Student: A phenylalanine on a loop, among charged and polar neighbours, marks this site on a zinc finger CGNR domain-containing protein from Nocardia. Its prospective partner is a helical minibinder of 91 residues.

Target: MVSVFTFVSGNLALDFAGTVKERETGFVDLLTTPGALDEWLVVAGLLDRAPGCDATDFTAAVALREAVYRLAVAALTGEPWRDTDRELVNRTARGSKPVLGLRPDGGIDRGGDCDNALALIATEAVELLGGPDRARIKQCGRDACTRLYIDTSRAGSRRWCDMALCGNRAKSASFRARHGEQ

Starting binder: MVFEEVVKVDAIVAFILLRNKGKGESGSGLNERDKEFLSEIALLLSKFASIKDKKKKEETKKEILEALEKYKDTEIVEILKPLIEEVLENN

The two are predicted to dock like this:
């Protein structure tokens, strides 16, 4: 099955924030329904089965996502965090996490509900924003893209959230602009 | 400031939902229409705060006003409408 979701940020919470594309221009939100949230939680590897998110779960997920995005942008730009965003992430992170189990075949069982998955996402956000990787947060260099990612390259030289999605597109657009369709 | 006010409403909505969910699955005081409104308005407010294009921002404002009218029979709209309208007026 081909998924519309992209996991290129190098961090679960930033991949979650990346479910909205082109935030300042098109604002293309891929989490359109509770069912889309169910799908994302499974595809992201948080749960083995769709938890059956309802409208309440969905609203909480959207609020968490936007808080994570704002905190990460503030970290990137050197701005102070808004207390309401920080408190929302902290409160969500205190929740119970998905239950993990080893299967006899060597795989992992991942069980839980939407609240468990959101708590794990929020925990990952706390670890990122409060830890050394905070300094590695970057925003994609392609003009319209607002995706955040962690630059783990040795020289700090990564400029795109993904070469195939944005790097090649930015290079192709620059080539066309210099060699001119008018 | 519009951005600050939208963040306040969004945070209030999220805290209400998280708190009510912890009190049980009966949805302590929120019916299905309340939940539908909260889901719709959370998305629209995030979009309104993020969009920089004036025309698209005005379109989103209209969507927010339409949601307020669509769910005007709910107690949650009675509570949130003045705050949301202040956000829209101070755009």
């Amino acid at each position: 099955m081909v998924s519309v979701f992209t996991f290129v940020s190098g961090n679960l919470a930033l991949d979650f924030a990346g479910t909205v594309k082109e935030r300042e221009t098109g604002f293309v939100d891929l989490l359109t329904t509770p069912g889309a949230l169910d799908e994302w939680l499974v595809v992201a590897g948080l749960l083995d089965r769709a938890p059956g998110c309802d409208a309440t779960d969905f609203t909480a997920a959207v609020a968490l996502r936007e808080a994570v995005y704002r905190l990460a942008v503030a970290a990137l730009t050197g701005e102070p965090w808004r207390d309401t965003d920080r408190e929302l992430v902290n409160r969500t992170a205190r929740g119970s996490k998905p239950v993990l189990g080893l299967r006899p075949d060597g795989g992992i069982d991942r069980g839980g509900d939407c609240d468990n998955a959101l708590a794990l996402i929020a925990t990952e956000a706390v670890e990122l924003l409060g830890g050394p990787d905070r300094a590695r947060i970057k925003q994609c260099g392609r003009d319209a893209c607002t995706r955040l990612y962690i630059d783990t390259s040795r020289a700090g030289s990564r400029r795109w959230c993904d070469m195939a999605l944005c790097g090649n597109r930015a290079k192709s657009a620059s080539f066309r602009a210099r060699h001119g369709e008018q | 400031m519009v951005f600050e006010e939208v963040v306040k409403v969004d945070a209030i909505v999220a805290f209400i939902l998280l708190r009510n969910k912890g009190k049980g699955e009966s949805g302590s005081g929120l019916n299905e229409r309340d939940k539908e409104f909260l889901s719709e308005i959370a998305l629209l407010l995030s979009k309104f705060a993020s969009i920089k294009d004036k025309k698209k921002k005005e379109e989103t404002k209209k969507e927010i006003l339409e949601a307020l009218e669509k769910y005007k029979d709910t107690e949650i709209v009675e509570i949130l409408k003045p705050l949301i309208e202040e956000v829209l007026e101070n755009n």

How is each mutant judged?

Tutor: Structures and outcomes alike come from computational predictions of the interface, with nothing measured. Each mutant is made from the best design so far, the working design, and compared with it.

Student: The binder's Leu43, in helix 2, rests against the target's Phe58. What does Leu43Tyr do?

Tutor: It gives a poorer predicted binder, so leucine stays. The mutant cannot be placed reliably on the target, which leaves no contacts to interpret. Tyrosine may be too bulky or too polar here.

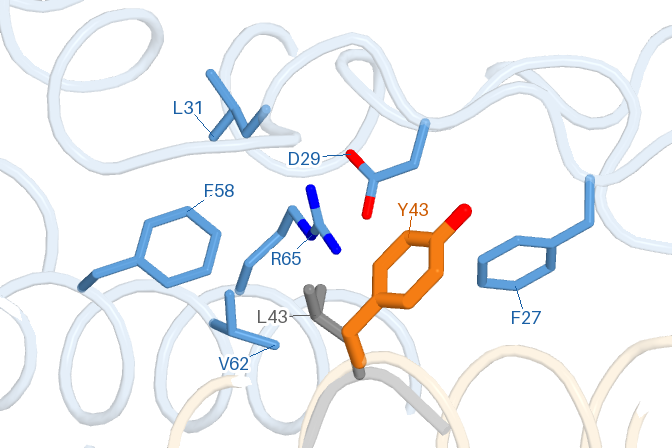
Leu43Tyr, with the old side chain gray, the new one orange, and target residues including Phe27, Phe58 and Val62 blue. In every panel, a dashed line is a polar contact in that particular model; a bond that most other predictions lack is treated as absent in the text.

Student: Leu18, in binder helix 1, only grazes the target's Leu88. What about Leu18Val?

Tutor: Predicted binding is about the same, and the mutation is not kept. Valine makes no lasting contact, but there is probably little to lose.

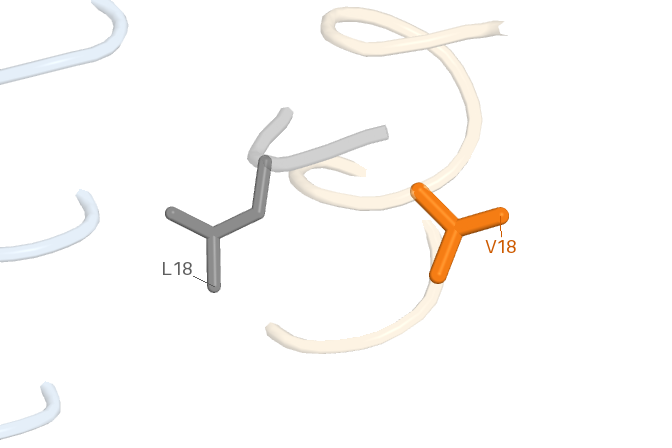
Leu18Val, with the old binder laid onto the new pose.

Student: Asp10, in the same helix, forms a salt bridge with the target's Arg70. How does Asp10Phe fare?

Tutor: It is predicted to bind much more tightly and becomes the working design. The ring lies against the target's Ala63. Elsewhere, binder Leu17, Lys35 and Ser39 gain contacts with target Ala60, Thr56 and Phe58, respectively. Alanine's small side chain plausibly leaves room on the target helix for a ring, and covering that surface may be worth more than a salt bridge competing with water.

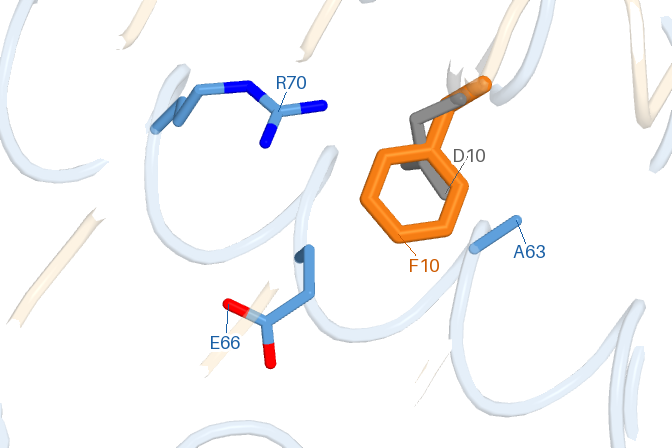
Asp10Phe beside the target's Ala63, Glu66 and Arg70.

Student: Ile51, in a binder loop, touches the target's Thr25 and that loop phenylalanine, Phe27. What happens with Ile51Val?

Tutor: The predicted effect is negative, so isoleucine remains. Valine still meets Phe27 but no longer reaches Thr25, suggesting that isoleucine's extra carbon helps cover the target loop.

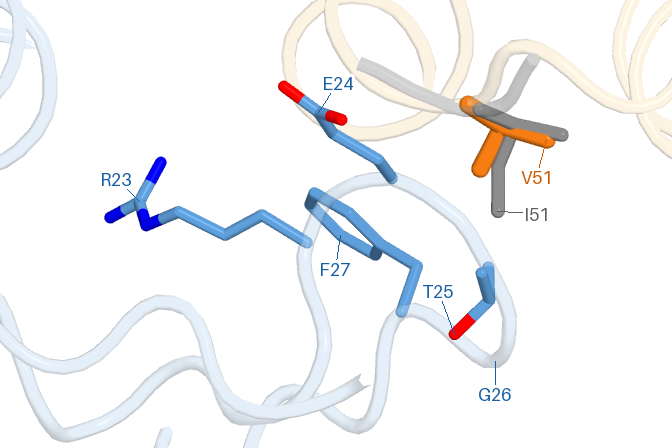
Ile51Val with the target loop from Arg23 to Phe27.

Student: Binder Leu17 lies against target Thr56, Thr59 and Ala60, while Ser50, in binder helix 2, meets target Arg23 and Phe27. What comes of Leu17Ala with Ser50Asn?

Tutor: The pair is predicted to stabilize the complex, and both are carried forward. Ala17 touches only Thr59. Asn50 keeps serine's contacts and adds hydrogen bonds to the target's Arg23 and Glu66. Glu66 also gains packing from binder Phe10 and a hydrogen bond from binder Ser46, although binder Ile51 leaves Thr25. An amide can both donate and accept hydrogen bonds, which suits these oppositely charged partners, and alanine may let helix 1 settle better. This mutant alone cannot divide the credit.

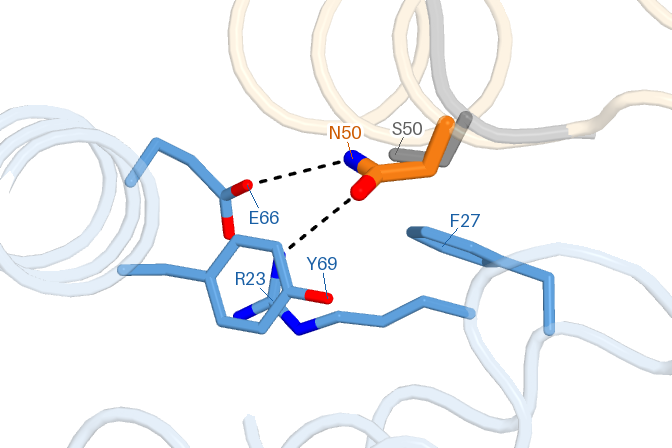
Ser50Asn among the target's Arg23, Phe27, Glu66 and Tyr69.

Student: Phe15, in binder helix 1, brushes the target's Arg91. Does Phe15Tyr change anything?

Tutor: The predicted effect is neutral, and the working design stands. Tyrosine holds no steady contact, so its hydroxyl apparently finds no partner.

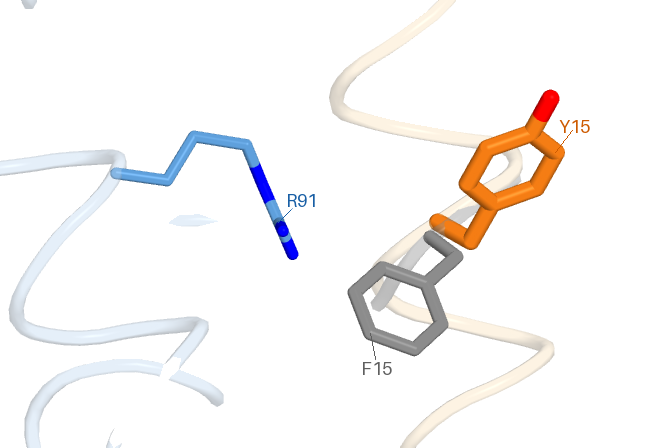
Phe15Tyr near the target's Arg91.

Student: Binder Phe10 now covers target Val62, Ala63 and Glu66, and Lys35, in binder helix 2, touches target Thr56. What about Phe10Trp with Lys35Met?

Tutor: This is a much poorer predicted binder, and neither mutation is kept. Trp10 retains Val62 and Ala63 but loses Glu66, while Met35 touches target Ala55 as well as Thr56. Binder Ala17 gains Thr56, but the backbone of binder Ser39 loses its hydrogen bond to target Thr59. The larger ring may shift the helices, though methionine could share the blame.

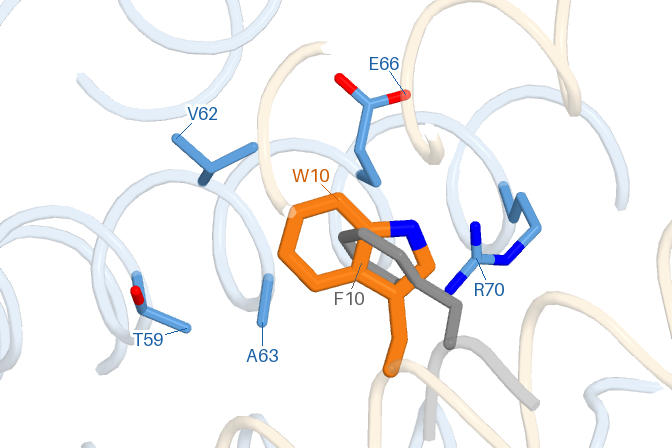
Phe10Trp with the target's Thr59, Val62, Ala63, Glu66 and Arg70.

Student: Besides that backbone bond, Ser39 in binder helix 2 contacts the target's Phe58. How does Ser39Tyr turn out?

Tutor: It is predicted to bind more weakly, so serine stays. Tyrosine preserves those interactions, reaches target Thr33 and Pro34, and hydrogen-bonds to the backbone of target Thr32. The contacts don't explain the outcome, though fitting such a large ring might cause strain.

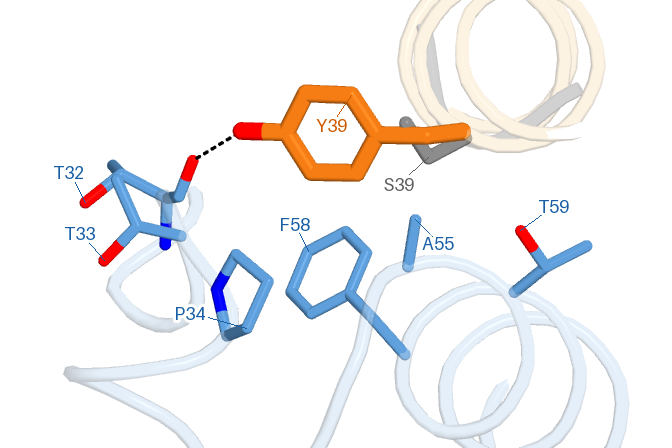
Ser39Tyr with target residues including Thr32, Pro34, Phe58 and Thr59.

Student: And Phe10Ala, replacing the binder's ring over target Val62, Ala63 and Glu66?

Tutor: That is predicted to destabilize the complex greatly, and it is dropped. Alanine has no stable contact with the target. Binder Val7 also loses target Arg70, binder Ala17 loses target Thr59, and the salt bridge from binder Lys21 to target Asp57 disappears. The ring seems to anchor the whole of helix 1.

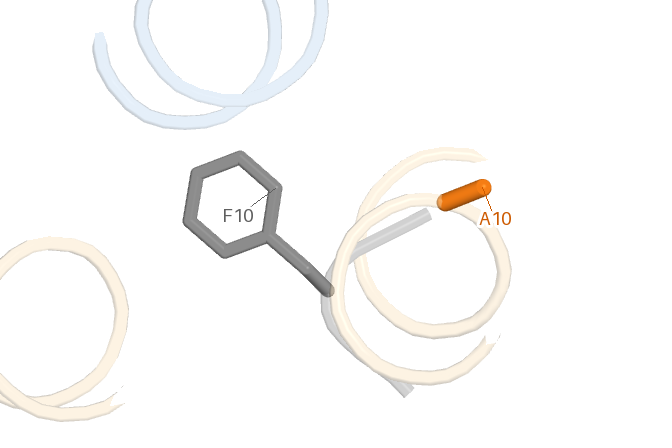
Phe10Ala, with the old binder superimposed on the new pose.

Student: Binder Phe15 grazes target Arg91, and binder Ala17 sits against target Thr59. What do Phe15Tyr and Ala17Leu do together?

Tutor: The predicted effect is strongly negative, so both are set aside. Tyr15 again has no steady partner. Leu17 regains target Thr56 and Ala60, but binder Phe10 loses target Glu66. Since Phe15Tyr alone is neutral, leucine is the likelier cause. Its bulk may prop the helix away from the position that suits Phe10.

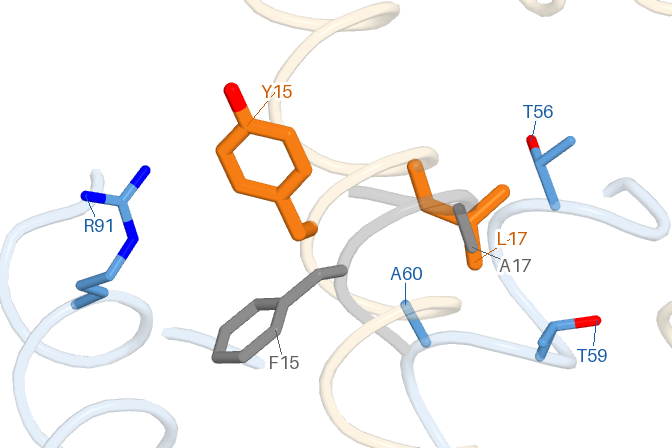
Ala17Leu and Phe15Tyr with the target's Thr56, Thr59, Ala60 and Arg91.

Student: Binder Phe10 covers the patch around target Ala63, and binder Asn50 bonds to target Arg23 and Glu66. What if Phe10Asp and Asn50Ser restore the starting residues?

Tutor: The mutant is a poorer predicted binder and is not adopted. Asp10 recovers its salt bridge with target Arg70 but leaves the patch. Ser50 touches target Arg23 and Phe27 without asparagine's hydrogen bonds. Either loss could matter. The drop is smaller than with Phe10Ala, perhaps because the salt bridge partly compensates.

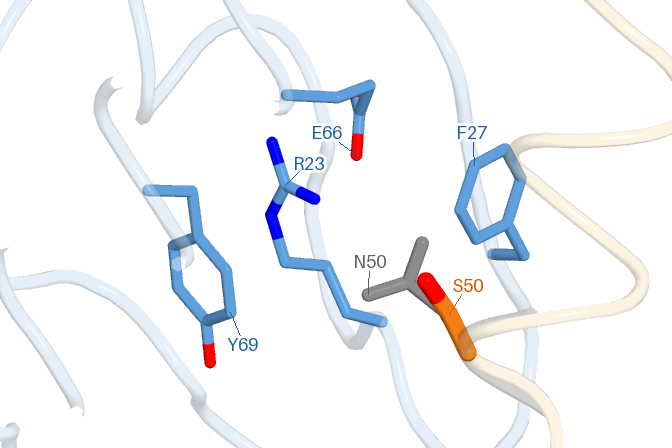
Asn50Ser among the target's Arg23, Phe27, Glu66 and Tyr69.

Student: Lys47, in binder helix 2, leans on the target's Phe27. What about Lys47Val?

Tutor: It is predicted to bind about as tightly, and lysine stays. Valine also meets Phe27, so the ring probably needs hydrocarbon contact more than a positive charge. Binder Ser46 picks up Phe27 and loses its hydrogen bond to target Glu66.

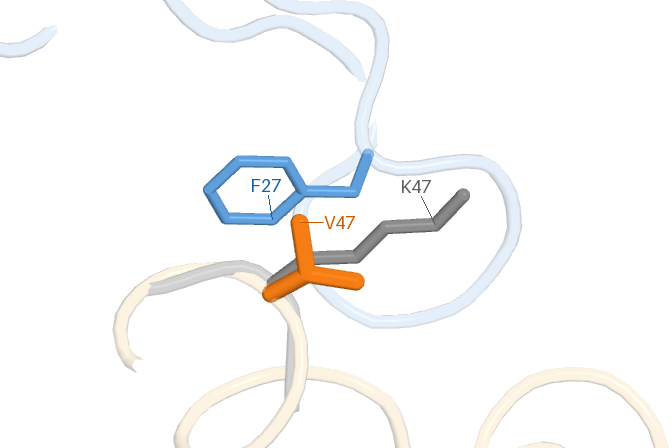
Lys47Val beside the target's Phe27.

Student: Leu30 sits in a binder loop with no regular target contact. What does Leu30Lys do?

Tutor: Predicted binding is essentially unchanged, and the working design stays as it is. Lysine finds no partner either, as seems reasonable away from the interface. The hydrogen bond from binder Ser46 to target Glu66 again disappears without evident cost.

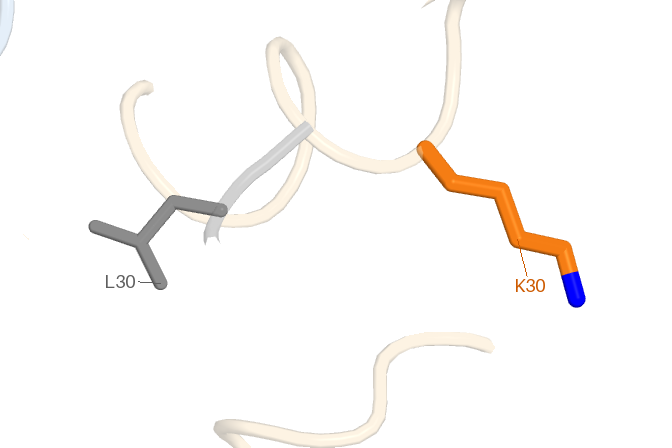
Leu30Lys, with the old binder overlaid on the new pose.

Student: In the working design, Ser46 both touches and bonds to that Glu66, while Asp53, in a binder loop, skims target Glu24. How about Ser46Gly with Asp53Pro?

Tutor: This mutant is predicted to bind far more weakly, and both mutations are discarded. Gly46 only brushes target Phe27, and Pro53 rests on target Thr25. The missing hydrogen bond is an unlikely explanation by itself, because neutral mutants lose it too. Glycine may loosen helix 2 and its packing, or proline may distort the loop, but their effects can't be separated.

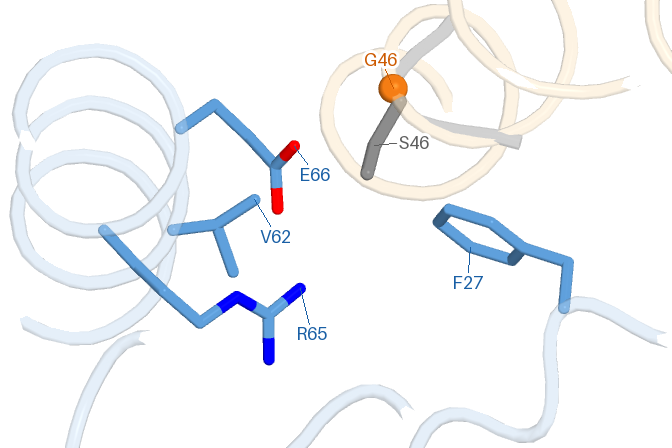
Ser46Gly with the target's Phe27, Val62, Arg65 and Glu66.

Student: Phe3, in binder helix 1, lies against target Arg70 and Arg82, and binder Lys35 against target Thr56. What follows from Phe3Leu with Lys35His?

Tutor: It is a comparable predicted binder, so neither is taken up. Leu3 only grazes Arg82, while His35 keeps Thr56 and adds a hydrogen bond to it. A loss and a gain may cancel, or both may be unimportant.

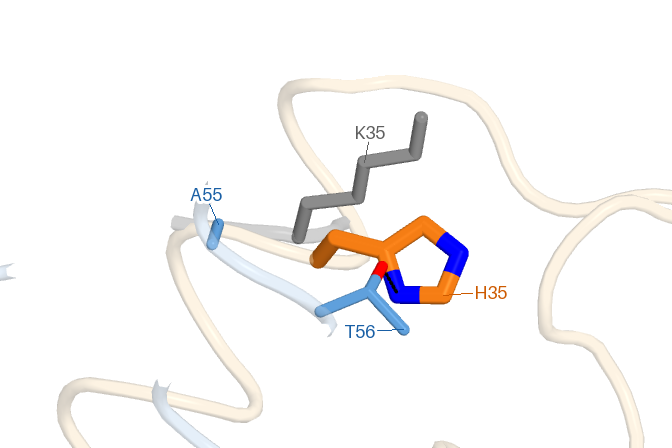
Lys35His beside the target's Ala55 and Thr56.

Student: Leu38, in binder helix 2, scarcely reaches target Thr59, and Lys56, in binder helix 3, hydrogen-bonds to the backbone of target Thr25. What about Leu38Asn with Lys56His?

Tutor: They are predicted to destabilize the complex markedly and are left behind. Asn38 bonds to the backbone of target Ala55, but His56 hardly reaches Thr25. Binder Ser39 and Ala42 also lose their packing against target Phe58 and Val62, respectively. Histidine may be too short, and asparagine, a weaker helix former than leucine, may unsettle helix 2. Neither is tested alone.

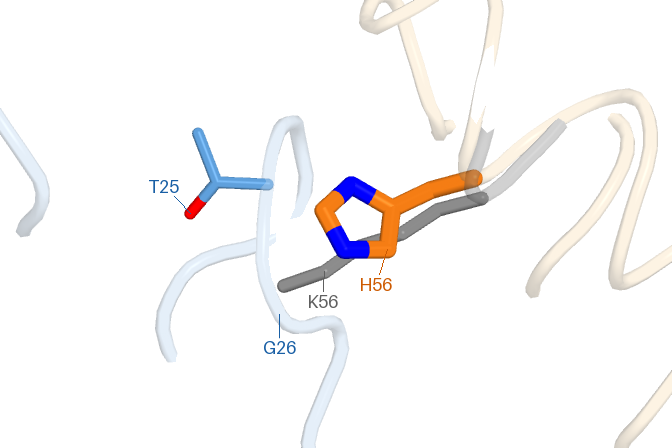
Lys56His beside the target's Thr25 and Gly26.

Student: Binder Phe15 still has only its glancing contact with target Arg91. What does Phe15Asp do?

Tutor: It makes a better predicted binder and joins the working design. Asp15 forms a salt bridge with Arg91. A negative charge probably offers the arginine an attraction that neither phenylalanine nor tyrosine supplies here.

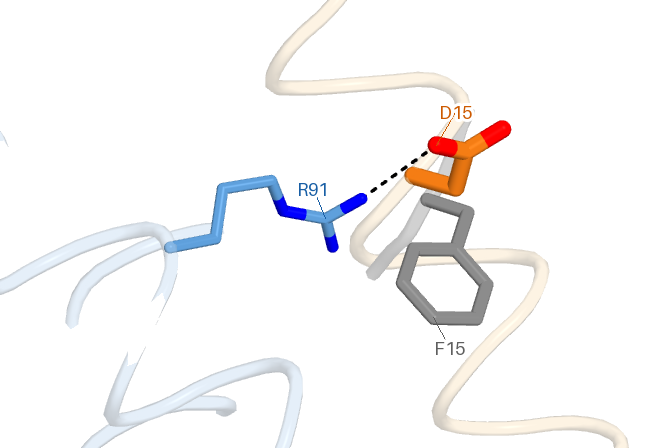
Phe15Asp near the target's Arg91.

Student: Which design comes out best overall?

Tutor: The one carrying Asp10Phe, Phe15Asp, Leu17Ala and Ser50Asn. It is predicted to bind far more tightly than the starting binder, and its interface is modelled with confidence.

Final binder: MVFEEVVKVFAIVADIALRNKGKGESGSGLNERDKEFLSEIALLLSKFANIKDKKKKEETKKEILEALEKYKDTEIVEILKPLIEEVLENN

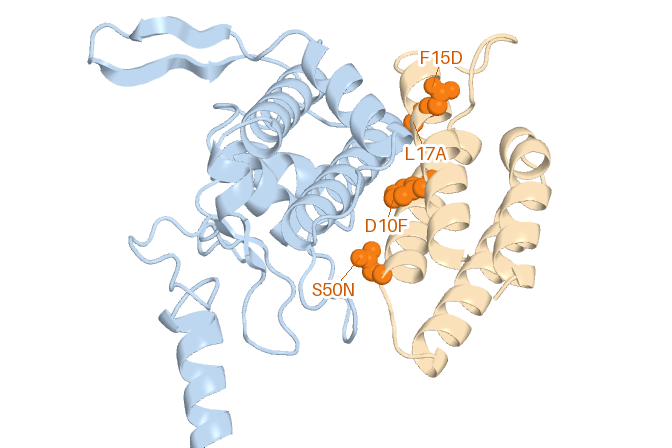
The whole final complex, with the target pale blue, the binder pale orange, and side chains that differ from the start as orange spheres.

Student: So what does this target want from a binder?

Tutor: Along binder helix 1, the predictions favor phenylalanine at position 10, covering target Val62, Ala63 and Glu66, and aspartate at 15, facing target Arg91. They also appear to favor a small residue at 17, against target Thr56 and Thr59. Binder Glu4 and Lys21 flank these with modelled salt bridges, the former to target Arg82 and the latter to target Asp57 and Asp115, though neither position is varied.

Along helix 2 and the following loop, they favor serine at 39 and leucine at 43 against target Phe58, and isoleucine at 51 on target Phe27. Asparagine at 50 suits target Arg23 and Glu66, although its contribution is never isolated. Binder Leu38, Ser46, Asp53 and Lys56 are sensible to keep, on the evidence of paired mutations only.

The predictions disfavor removing the ring at 10, placing tyrosine at 39 or 43, shortening 51 to valine and, probably, restoring leucine at 17. Extra contacts from a larger side chain are not enough reason to choose it.